Reshaping a minibinder for an Imm33-like protein

The surface that the binder covers on this Imm33-like domain-containing protein from Flavobacteriales is made of strands and their neighbouring loops, where aromatic and aliphatic side chains lie among charged ones, most of them acidic.

Target sequence: MENQESGVLKRYIELQKLTCKKYNSDFTPIDEKFFIGISSNLELEPLNGLRHPKHGKMDGWYIWSGEWSDEDDFFKPLCLEHLIELKPEITKYLGLDIGFRFLTDKNGYEDVWFDENITELK

Starting minibinder, 74 residues: QKSIYKFFKENPDILKKTLKKAIQKGIIKNVTEEELEELFKSGKPYSEANGILRHAGKITIRKEDLEKLYKELQ

Computed backbone of the complex, before any changes:
Amino acid sequence: MENQESGVLKRYIELQKLTCKKYNSDFTPIDEKFFIGISSNLELEPLNGLRHPKHGKMDGWYIWSGEWSDEDDFFKPLCLEHLIELKPEITKYLGLDIGFRFLTDKNGYEDVWFDENITELK
Amino acid sequence: QKSIYKFFKENPDILKKTLKKAIQKGIIKNVTEEELEELFKSGKPYSEANGILRHAGKITIRKEDLEKLYKELQ
Repeated sequence: MENQESGVLKRYIELQKLTCKKYNSDFTPIDEKFFIGISSNLELEPLNGLRHPKHGKMDGWYIWSGEWSDEDDFFKPLCLEHLIELKPEITKYLGLDIGFRFLTDKNGYEDVWFDENITELK
Repeated sequence: QKSIYKFFKENPDILKKTLKKAIQKGIIKNVTEEELEELFKSGKPYSEANGILRHAGKITIRKEDLEKLYKELQ
């Protein structure tokens, strides 16, 4: 049974595919039932993301702003729909394959790269 | 464990010197010292996670290499 969430993501899928083509990534769509890890504050600069393999109920995307932290509770789970509401400007990156990272800011800077070191779970 | 990202964000001249040494030692091979100067003038952001520092879309260096080179400059 298809639902309206599929239709909402449809608006972004073309942008995601274009981003994947631009950066030579396979298109790996998010399953909307999985969670994304986010830092408590997404209003700092710059915005970062990286994609690990799927694990449990987590898709593998982790998104933060400003300084990275390795504290155990730095990331909290968030549903995709809520992330799109909070930060629609990064939705285009979310189809990038496992191992991809992005860095962007409010001035339009964009850096996307592949990091082989994050393609396996630890 | 120190936040090397925060230290270098607050001390960009020190980061530049450290990266210049990384170029001289062949740890960074895709950027010349002249290009490094241009990248620093650009003011582009840094990213640090999983032991990797990424700068200006061109520089990637392991955190441990960066720390070792910084200590050698002291």

Every structure and effect on binding described here comes from computation, not experiment. Each design makes its changes to the best binder so far, called the incumbent. The first incumbent is the starting sequence, which has no reliable placement on the target.

What do K6R, Y46F and H55F do to the starting binder?

Prediction: They are expected to enhance affinity, and this design becomes the incumbent. The binder now takes a defined position, with Arg6 in its first helix forming a salt bridge to target Glu67. Its loop residue Phe46 grazes target Pro46 and Leu103, while Phe55 in its second strand has no lasting partner. The charge pair may help, but no change is tested alone.

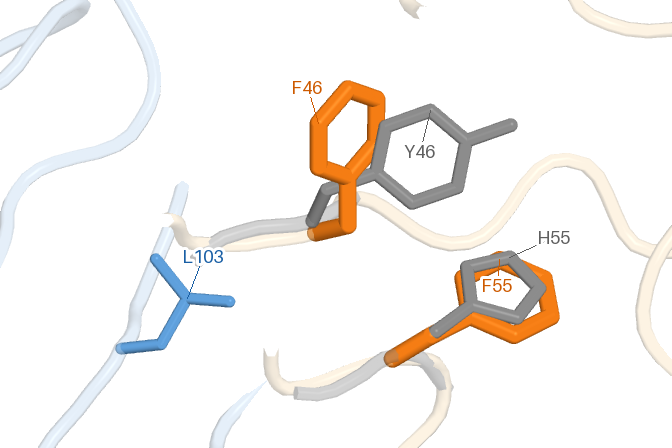
Y46F and H55F with target Leu103; in close-ups, old side chains are gray, new ones orange and target residues blue. Each close-up shows one of several predicted models, with close polar atoms joined by dashes; the text goes by what most predictions agree on, which may be fewer bonds.

How does the binder respond to A49M and I52Y?

Prediction: Affinity is expected to fall sharply, so the incumbent stays. Binder Ala49, in the first strand, rested against target Trp64 and Trp68, and binder Ile52, in the second, skimmed target Arg101, Asp115 and Asn117. The variant cannot be placed reliably. Crowding is possible, though it cannot be pinned on either position.

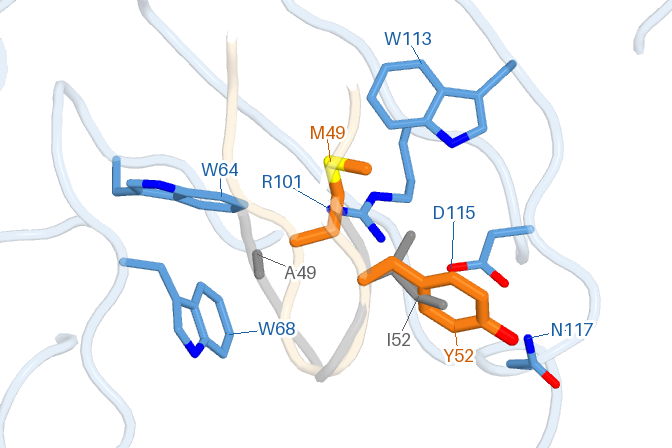
A49M and I52Y laid onto the earlier pose, with target Trp64, Trp68 and Arg101.

What follows from I52T with A56G?

Prediction: The pair is expected to enhance affinity and is carried forward. Binder Thr52 hydrogen-bonds to target Arg101, which isoleucine only brushed; a hydroxyl plausibly suits this charged neighbour better than a hydrocarbon does. Binder loop position 56 stays in marginal contact with target Tyr109.

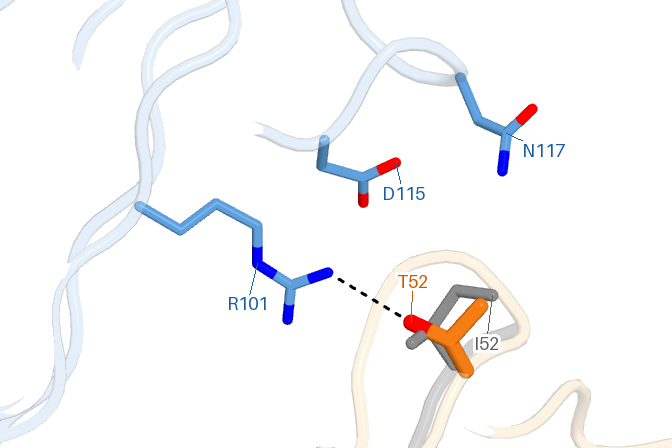
I52T with target Arg101, Asp115 and Asn117.

What happens with Y5L, N50V and G56M?

Prediction: A large reduction in affinity is expected, and the changes are dropped. In the incumbent, Tyr5 of the first helix lies against target Gly66 and Glu67, while binder loop residues Asn50 and Gly56 respectively meet target Ile118 and graze target Tyr109. No dependable complex emerges for the variant. Losing the flat tyrosine ring is one possible cause.

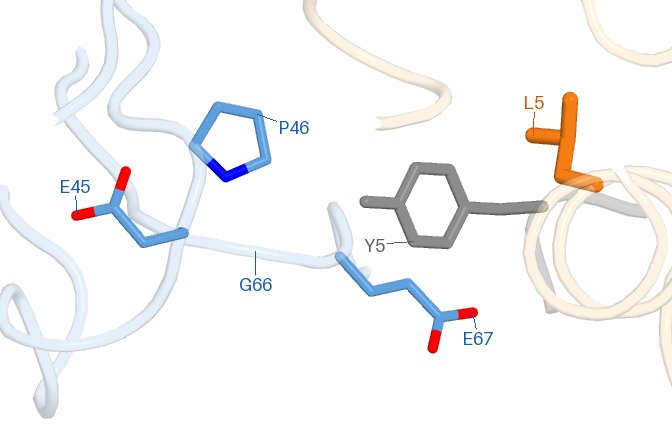
Y5L laid onto the earlier pose, with target Glu45, Pro46, Gly66 and Glu67.

How do the loop changes S3K and G57N fare?

Prediction: They are expected to reduce affinity and are not kept. Binder Ser3 hydrogen-bonded to target Glu67, which lysine hardly reaches despite its opposite charge. Binder Asn57 retains the backbone bond to target Tyr109, adds hydrogen bonds to that residue and the target's Glu110 backbone, and leans on target Tyr109 and Asp111. The lost serine bond, or glycine's backbone freedom, may outweigh these additions.

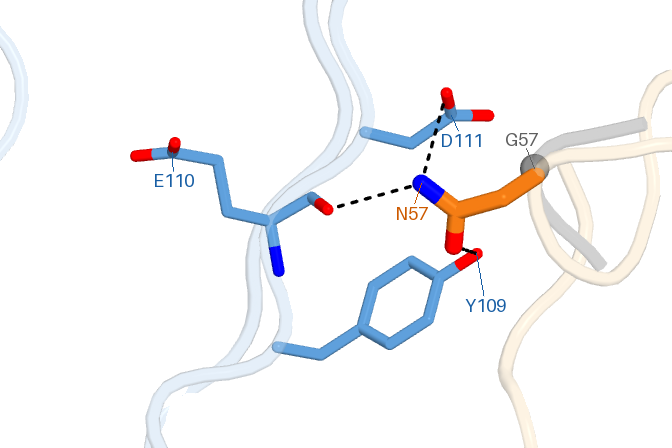
G57N with target Tyr109, Glu110 and Asp111.

What is the effect of Y5H and F46V?

Prediction: This design is expected to reduce affinity greatly, leaving the incumbent in place. Binder His5 only brushes target Glu67, where tyrosine covered both Gly66 and Glu67. Binder Val46 keeps the faint contacts that phenylalanine had, so position 5 is the likelier source of the loss.

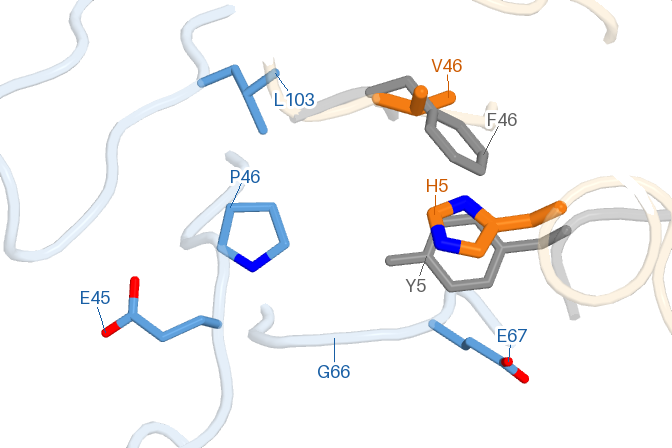
Y5H and F46V with target Pro46, Gly66, Glu67 and Leu103.

Where do K44E and R54H take the binder?

Prediction: Expected affinity drops steeply, and neither change is retained. Binder loop position 44 still rests on target Tyr109. In the binder's second strand, His54 still lies against target Trp113, but a hydrogen bond replaces arginine's salt bridge to target Asp111. Binder Ser47 gains contacts with target Arg101 and Trp113, apparently too little to offset the loss of positive charge near an acidic surface.

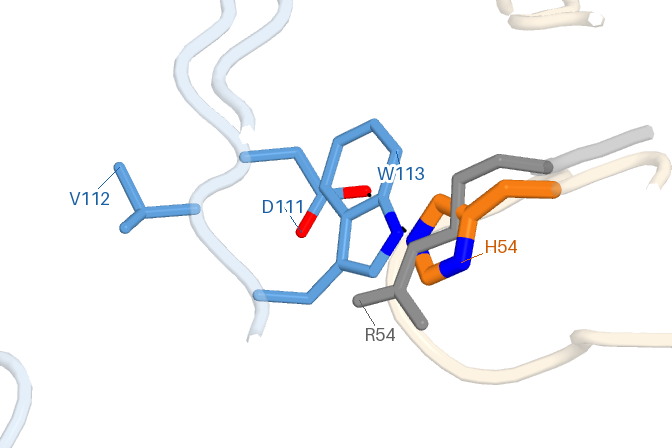
R54H with target Asp111, Val112 and Trp113.

What comes of F7I and L53F?

Prediction: They are expected to enhance affinity greatly, giving a new incumbent. Neither position, in the binder's first helix and second strand respectively, holds a lasting target contact before or after. Elsewhere, binder Ser47 gains a hydrogen bond to target Arg101 and contact with target Trp113, while binder Arg6 loses its salt bridge. The binder's own packing may have shifted, but the contacts do not explain so large a gain.

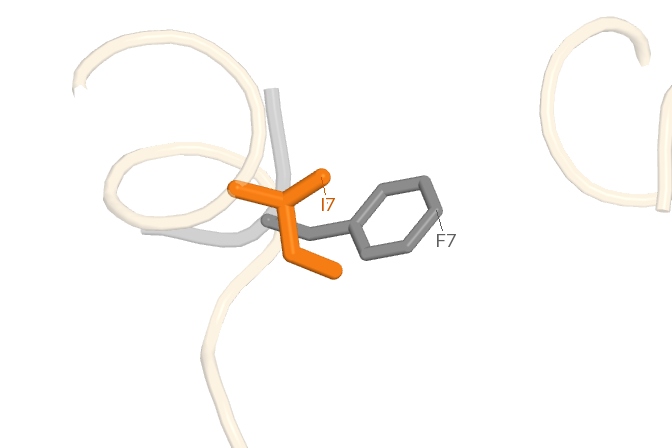
F7I, with no target residue close enough to draw.

How do S47M and A49W compare with the incumbent?

Prediction: Affinity is expected to stay about level, and the incumbent remains. In the binder's first strand, Met47 trades serine's hydrogen bonds to target Asn48 and Arg101 for packing against target Asn48 and Trp64. Binder Trp49 extends beyond the two target tryptophans to Leu50, His52, Arg101 and Ile118, but binder positions 49 and 52 both lose hydrogen bonds to target Arg101. Added packing and lost polar contacts may cancel.

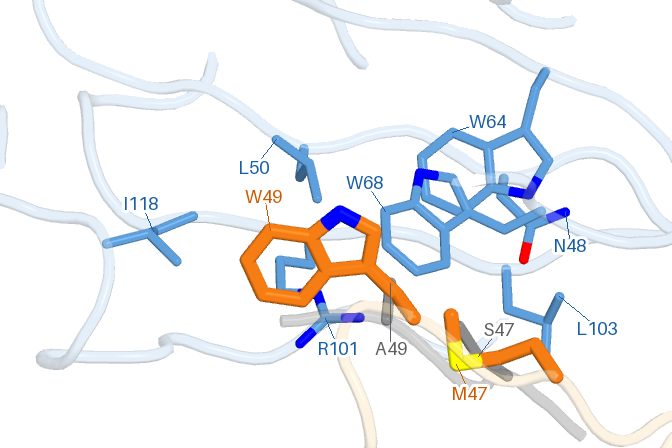
S47M and A49W with target Asn48, Leu50, Trp64, Trp68 and Arg101.

What do K44E, N50R and R54K bring?

Prediction: Together they are expected to reduce affinity severely and are discarded. The variant has no trustworthy pose. Previously, binder Lys44 met target Tyr109, binder Asn50 skimmed the area around target Arg101, and binder Arg54 engaged target Asp111 and Trp113. Lysine keeps arginine's charge but lacks its flat guanidinium group, which may matter, although either companion change could be responsible.

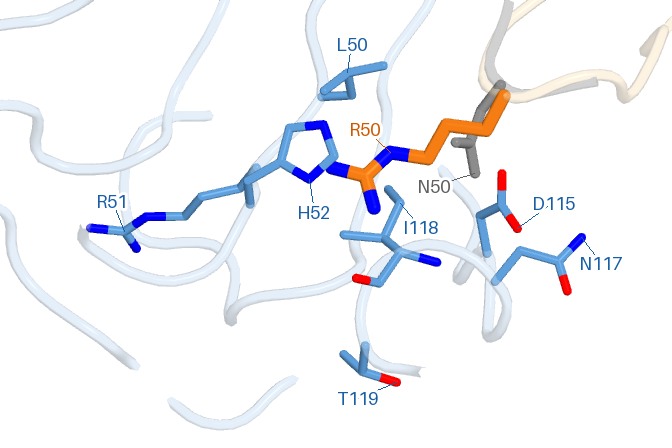
N50R laid onto the earlier pose, with target Leu50, His52, Asp115 and Ile118.

What happens when R6Y, F46E and E48D are combined?

Prediction: Much weaker binding is expected, so the incumbent holds. Binder Arg6 and Phe46 touched the target only lightly, and Glu48 in the binder's first strand sat near the like charge of target Glu67. The variant cannot be positioned with confidence. Making the binder more negative may increase repulsion from this acidic region.

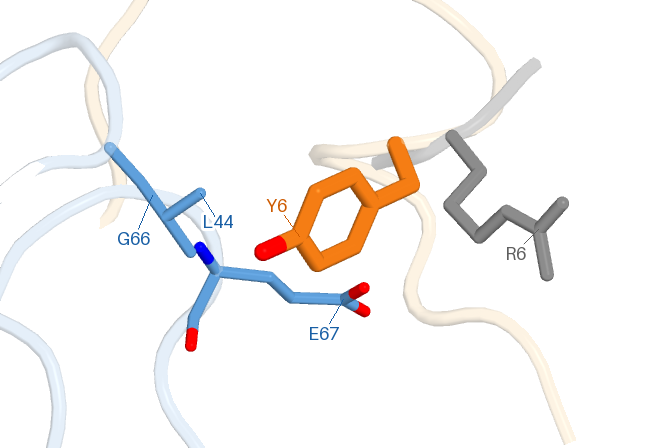
R6Y laid onto the earlier pose, with target Leu44, Gly66 and Glu67.

How does a design with K17E and E48L fare?

Prediction: It is expected to enhance affinity and takes over as incumbent. Binder Leu48 lightly touches target Trp68 and removes the negative charge beside target Glu67. Position 17, in the binder's second helix, has no stable target contact either way, so relief of repulsion is the likelier explanation. Binder Asn50 also settles against target Leu50 and Trp68, while binder Ser47 and Thr52 lose their bonds to target Arg101, and the serine leaves target Trp113.

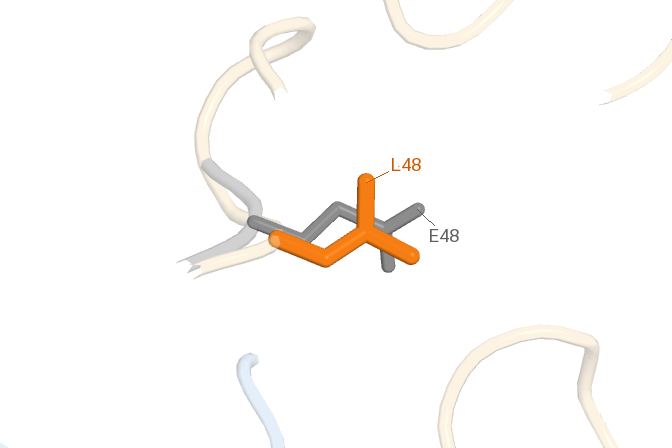
E48L, with no target residue near enough to be shown.

What results from L48D, N50Y and R54Q?

Prediction: The set is expected to reduce affinity sharply and is left behind. Binder Asp48 puts a negative charge back near target Glu67, and binder Gln54 offers target Asp111 a hydrogen bond in place of a salt bridge. Binder Tyr50 adds contact with target Ile118, while binder Pro45 loses target Asp105. Both charge changes plausibly contribute.

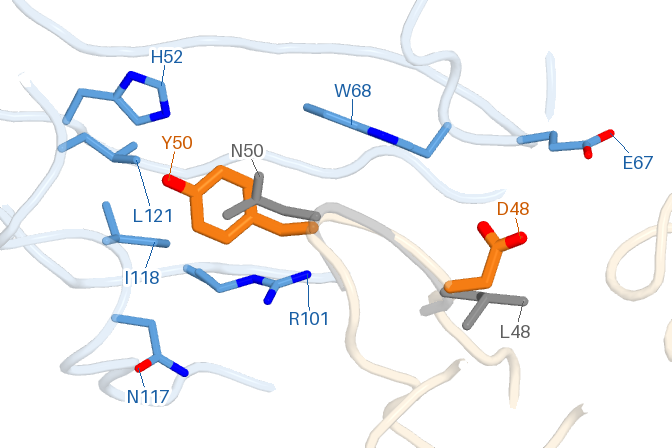
N50Y and L48D with target His52, Glu67, Trp68 and Ile118.

What do N50H and R54E do?

Prediction: A steep loss of affinity is expected, and the incumbent is unchanged. Binder Asn50 had rested on target Leu50 and Trp68, and binder Arg54 had paired with target Asp111. Glutamate would probably repel that aspartate, though the variant yields no reliable complex to inspect.

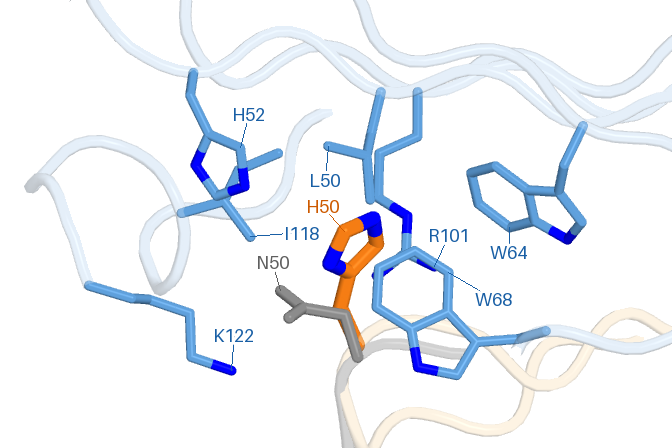
N50H laid onto the earlier pose, with target Leu50, His52 and Trp68.

How does the binder take Y5E and K9H in its first helix?

Prediction: These changes are expected to reduce affinity greatly and are set aside. Binder Glu5 touches target Glu67 and hydrogen-bonds to the target's Trp68 backbone, but no longer covers target Gly66. Binder His9 lacks lysine's bond to the backbone of target Glu45. Binder Arg6 regains its salt bridge, while binder Ser3, Pro45 and Asn50 each lose a contact. An acid seems a poor substitute for the ring beside target Glu67.

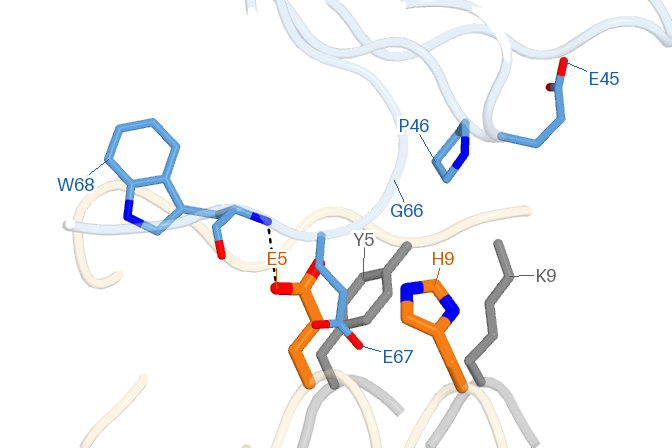
Y5E and K9H with target Glu45, Gly66, Glu67 and Trp68.

What is the outcome of Y5R with R54F?

Prediction: Affinity is expected to be far lower, and both changes are rejected. No convincing placement is found. The design gives up both the tyrosine lying on target Gly66 and Glu67 and the arginine pairing with target Asp111; either loss could explain the result.

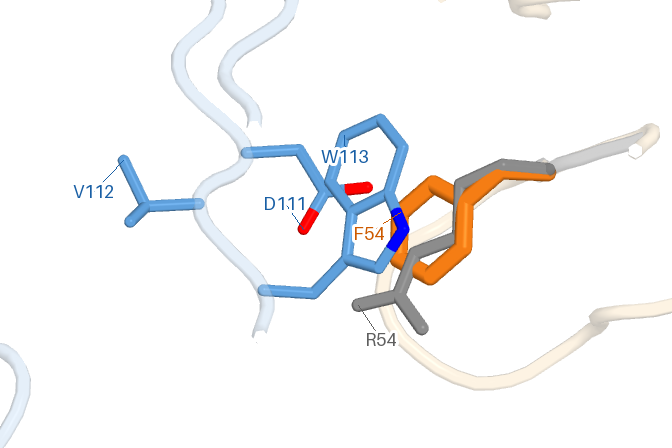
R54F laid onto the earlier pose, with target Asp111, Val112 and Trp113.

How do N50Y and R54M perform together?

Prediction: They are expected to reduce affinity heavily, so the incumbent stands. Binder Tyr50 spreads from target Leu50 and Trp68 onto His52 and Ile118, and the backbone bond of binder Gly57 moves from target Tyr109 to Asp111. Binder Met54 still lies on target Trp113 but cannot form a salt bridge, suggesting that extra packing does not replace the charge pair.

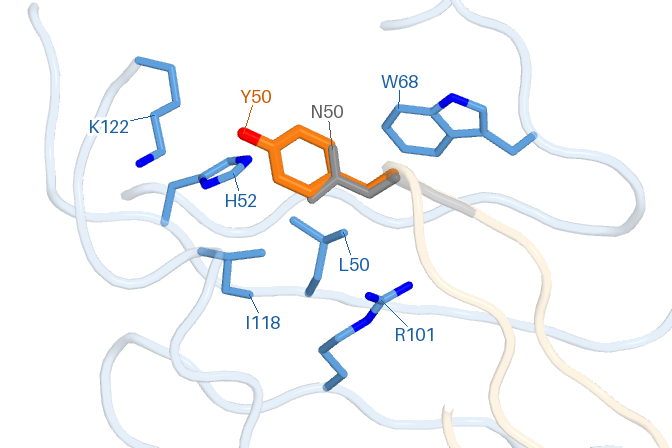
N50Y with target Leu50, His52, Trp68 and Ile118.

What follows from Y5F and K9L?

Prediction: Expected affinity is essentially unchanged, and the incumbent is retained. Binder Phe5 covers target Gly66 and Glu67 as tyrosine did, while binder Leu9 loses the bond to the target's Glu45 backbone. Both that bond and the tyrosine hydroxyl appear dispensable.

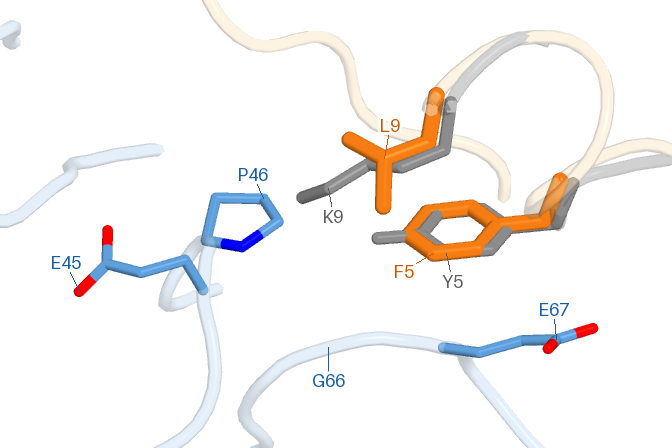
Y5F and K9L with target Glu45, Pro46, Gly66 and Glu67.

The best design overall carries K6R, F7I, K17E, Y46F, E48L, I52T, L53F, H55F and A56G. Its interface is confidently modelled, and it is expected to bind far more strongly than the starting binder.

Final sequence: QKSIYRIFKENPDILKETLKKAIQKGIIKNVTEEELEELFKSGKPFSLANGTFRFGGKITIRKEDLEKLYKELQ

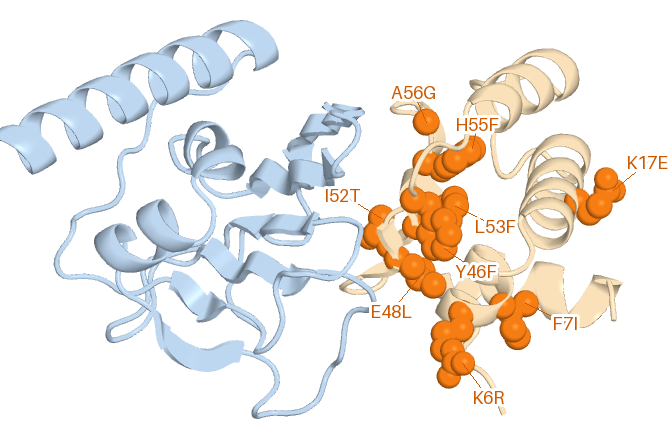
The final complex, with the target pale blue, the binder pale orange and side chains that differ from the start as orange spheres.

For this target, the predictions favor arginine at binder position 54, pairing with target Asp111 while lying on Trp113, and tyrosine or phenylalanine at binder position 5, over target Gly66 and Glu67. They prefer uncharged leucine to an acid at binder position 48. Binder Ile7 and Phe53 are favored as a pair despite having no lasting target contact, and Thr52 is favored together with Gly56. Because changes always came in groups, each single-position preference is an inference.

The rest of the modelled interface relies largely on compact residues. Binder Ser3 and Ser47 hydrogen-bond to target Glu67 and Asn48, and the backbones of binder Ala49 and Gly57 bond to target Arg101 and Tyr109. Binder Ala49 and Asn50 cover the target patch of Leu50, Trp64 and Trp68, while binder Lys44 and Pro45 sit against target Tyr109. The predictions argue against placing acids near target Glu67 or Asp111, giving up the binder's six-membered ring at position 5 or arginine at 54, and enlarging side chains merely to add contacts.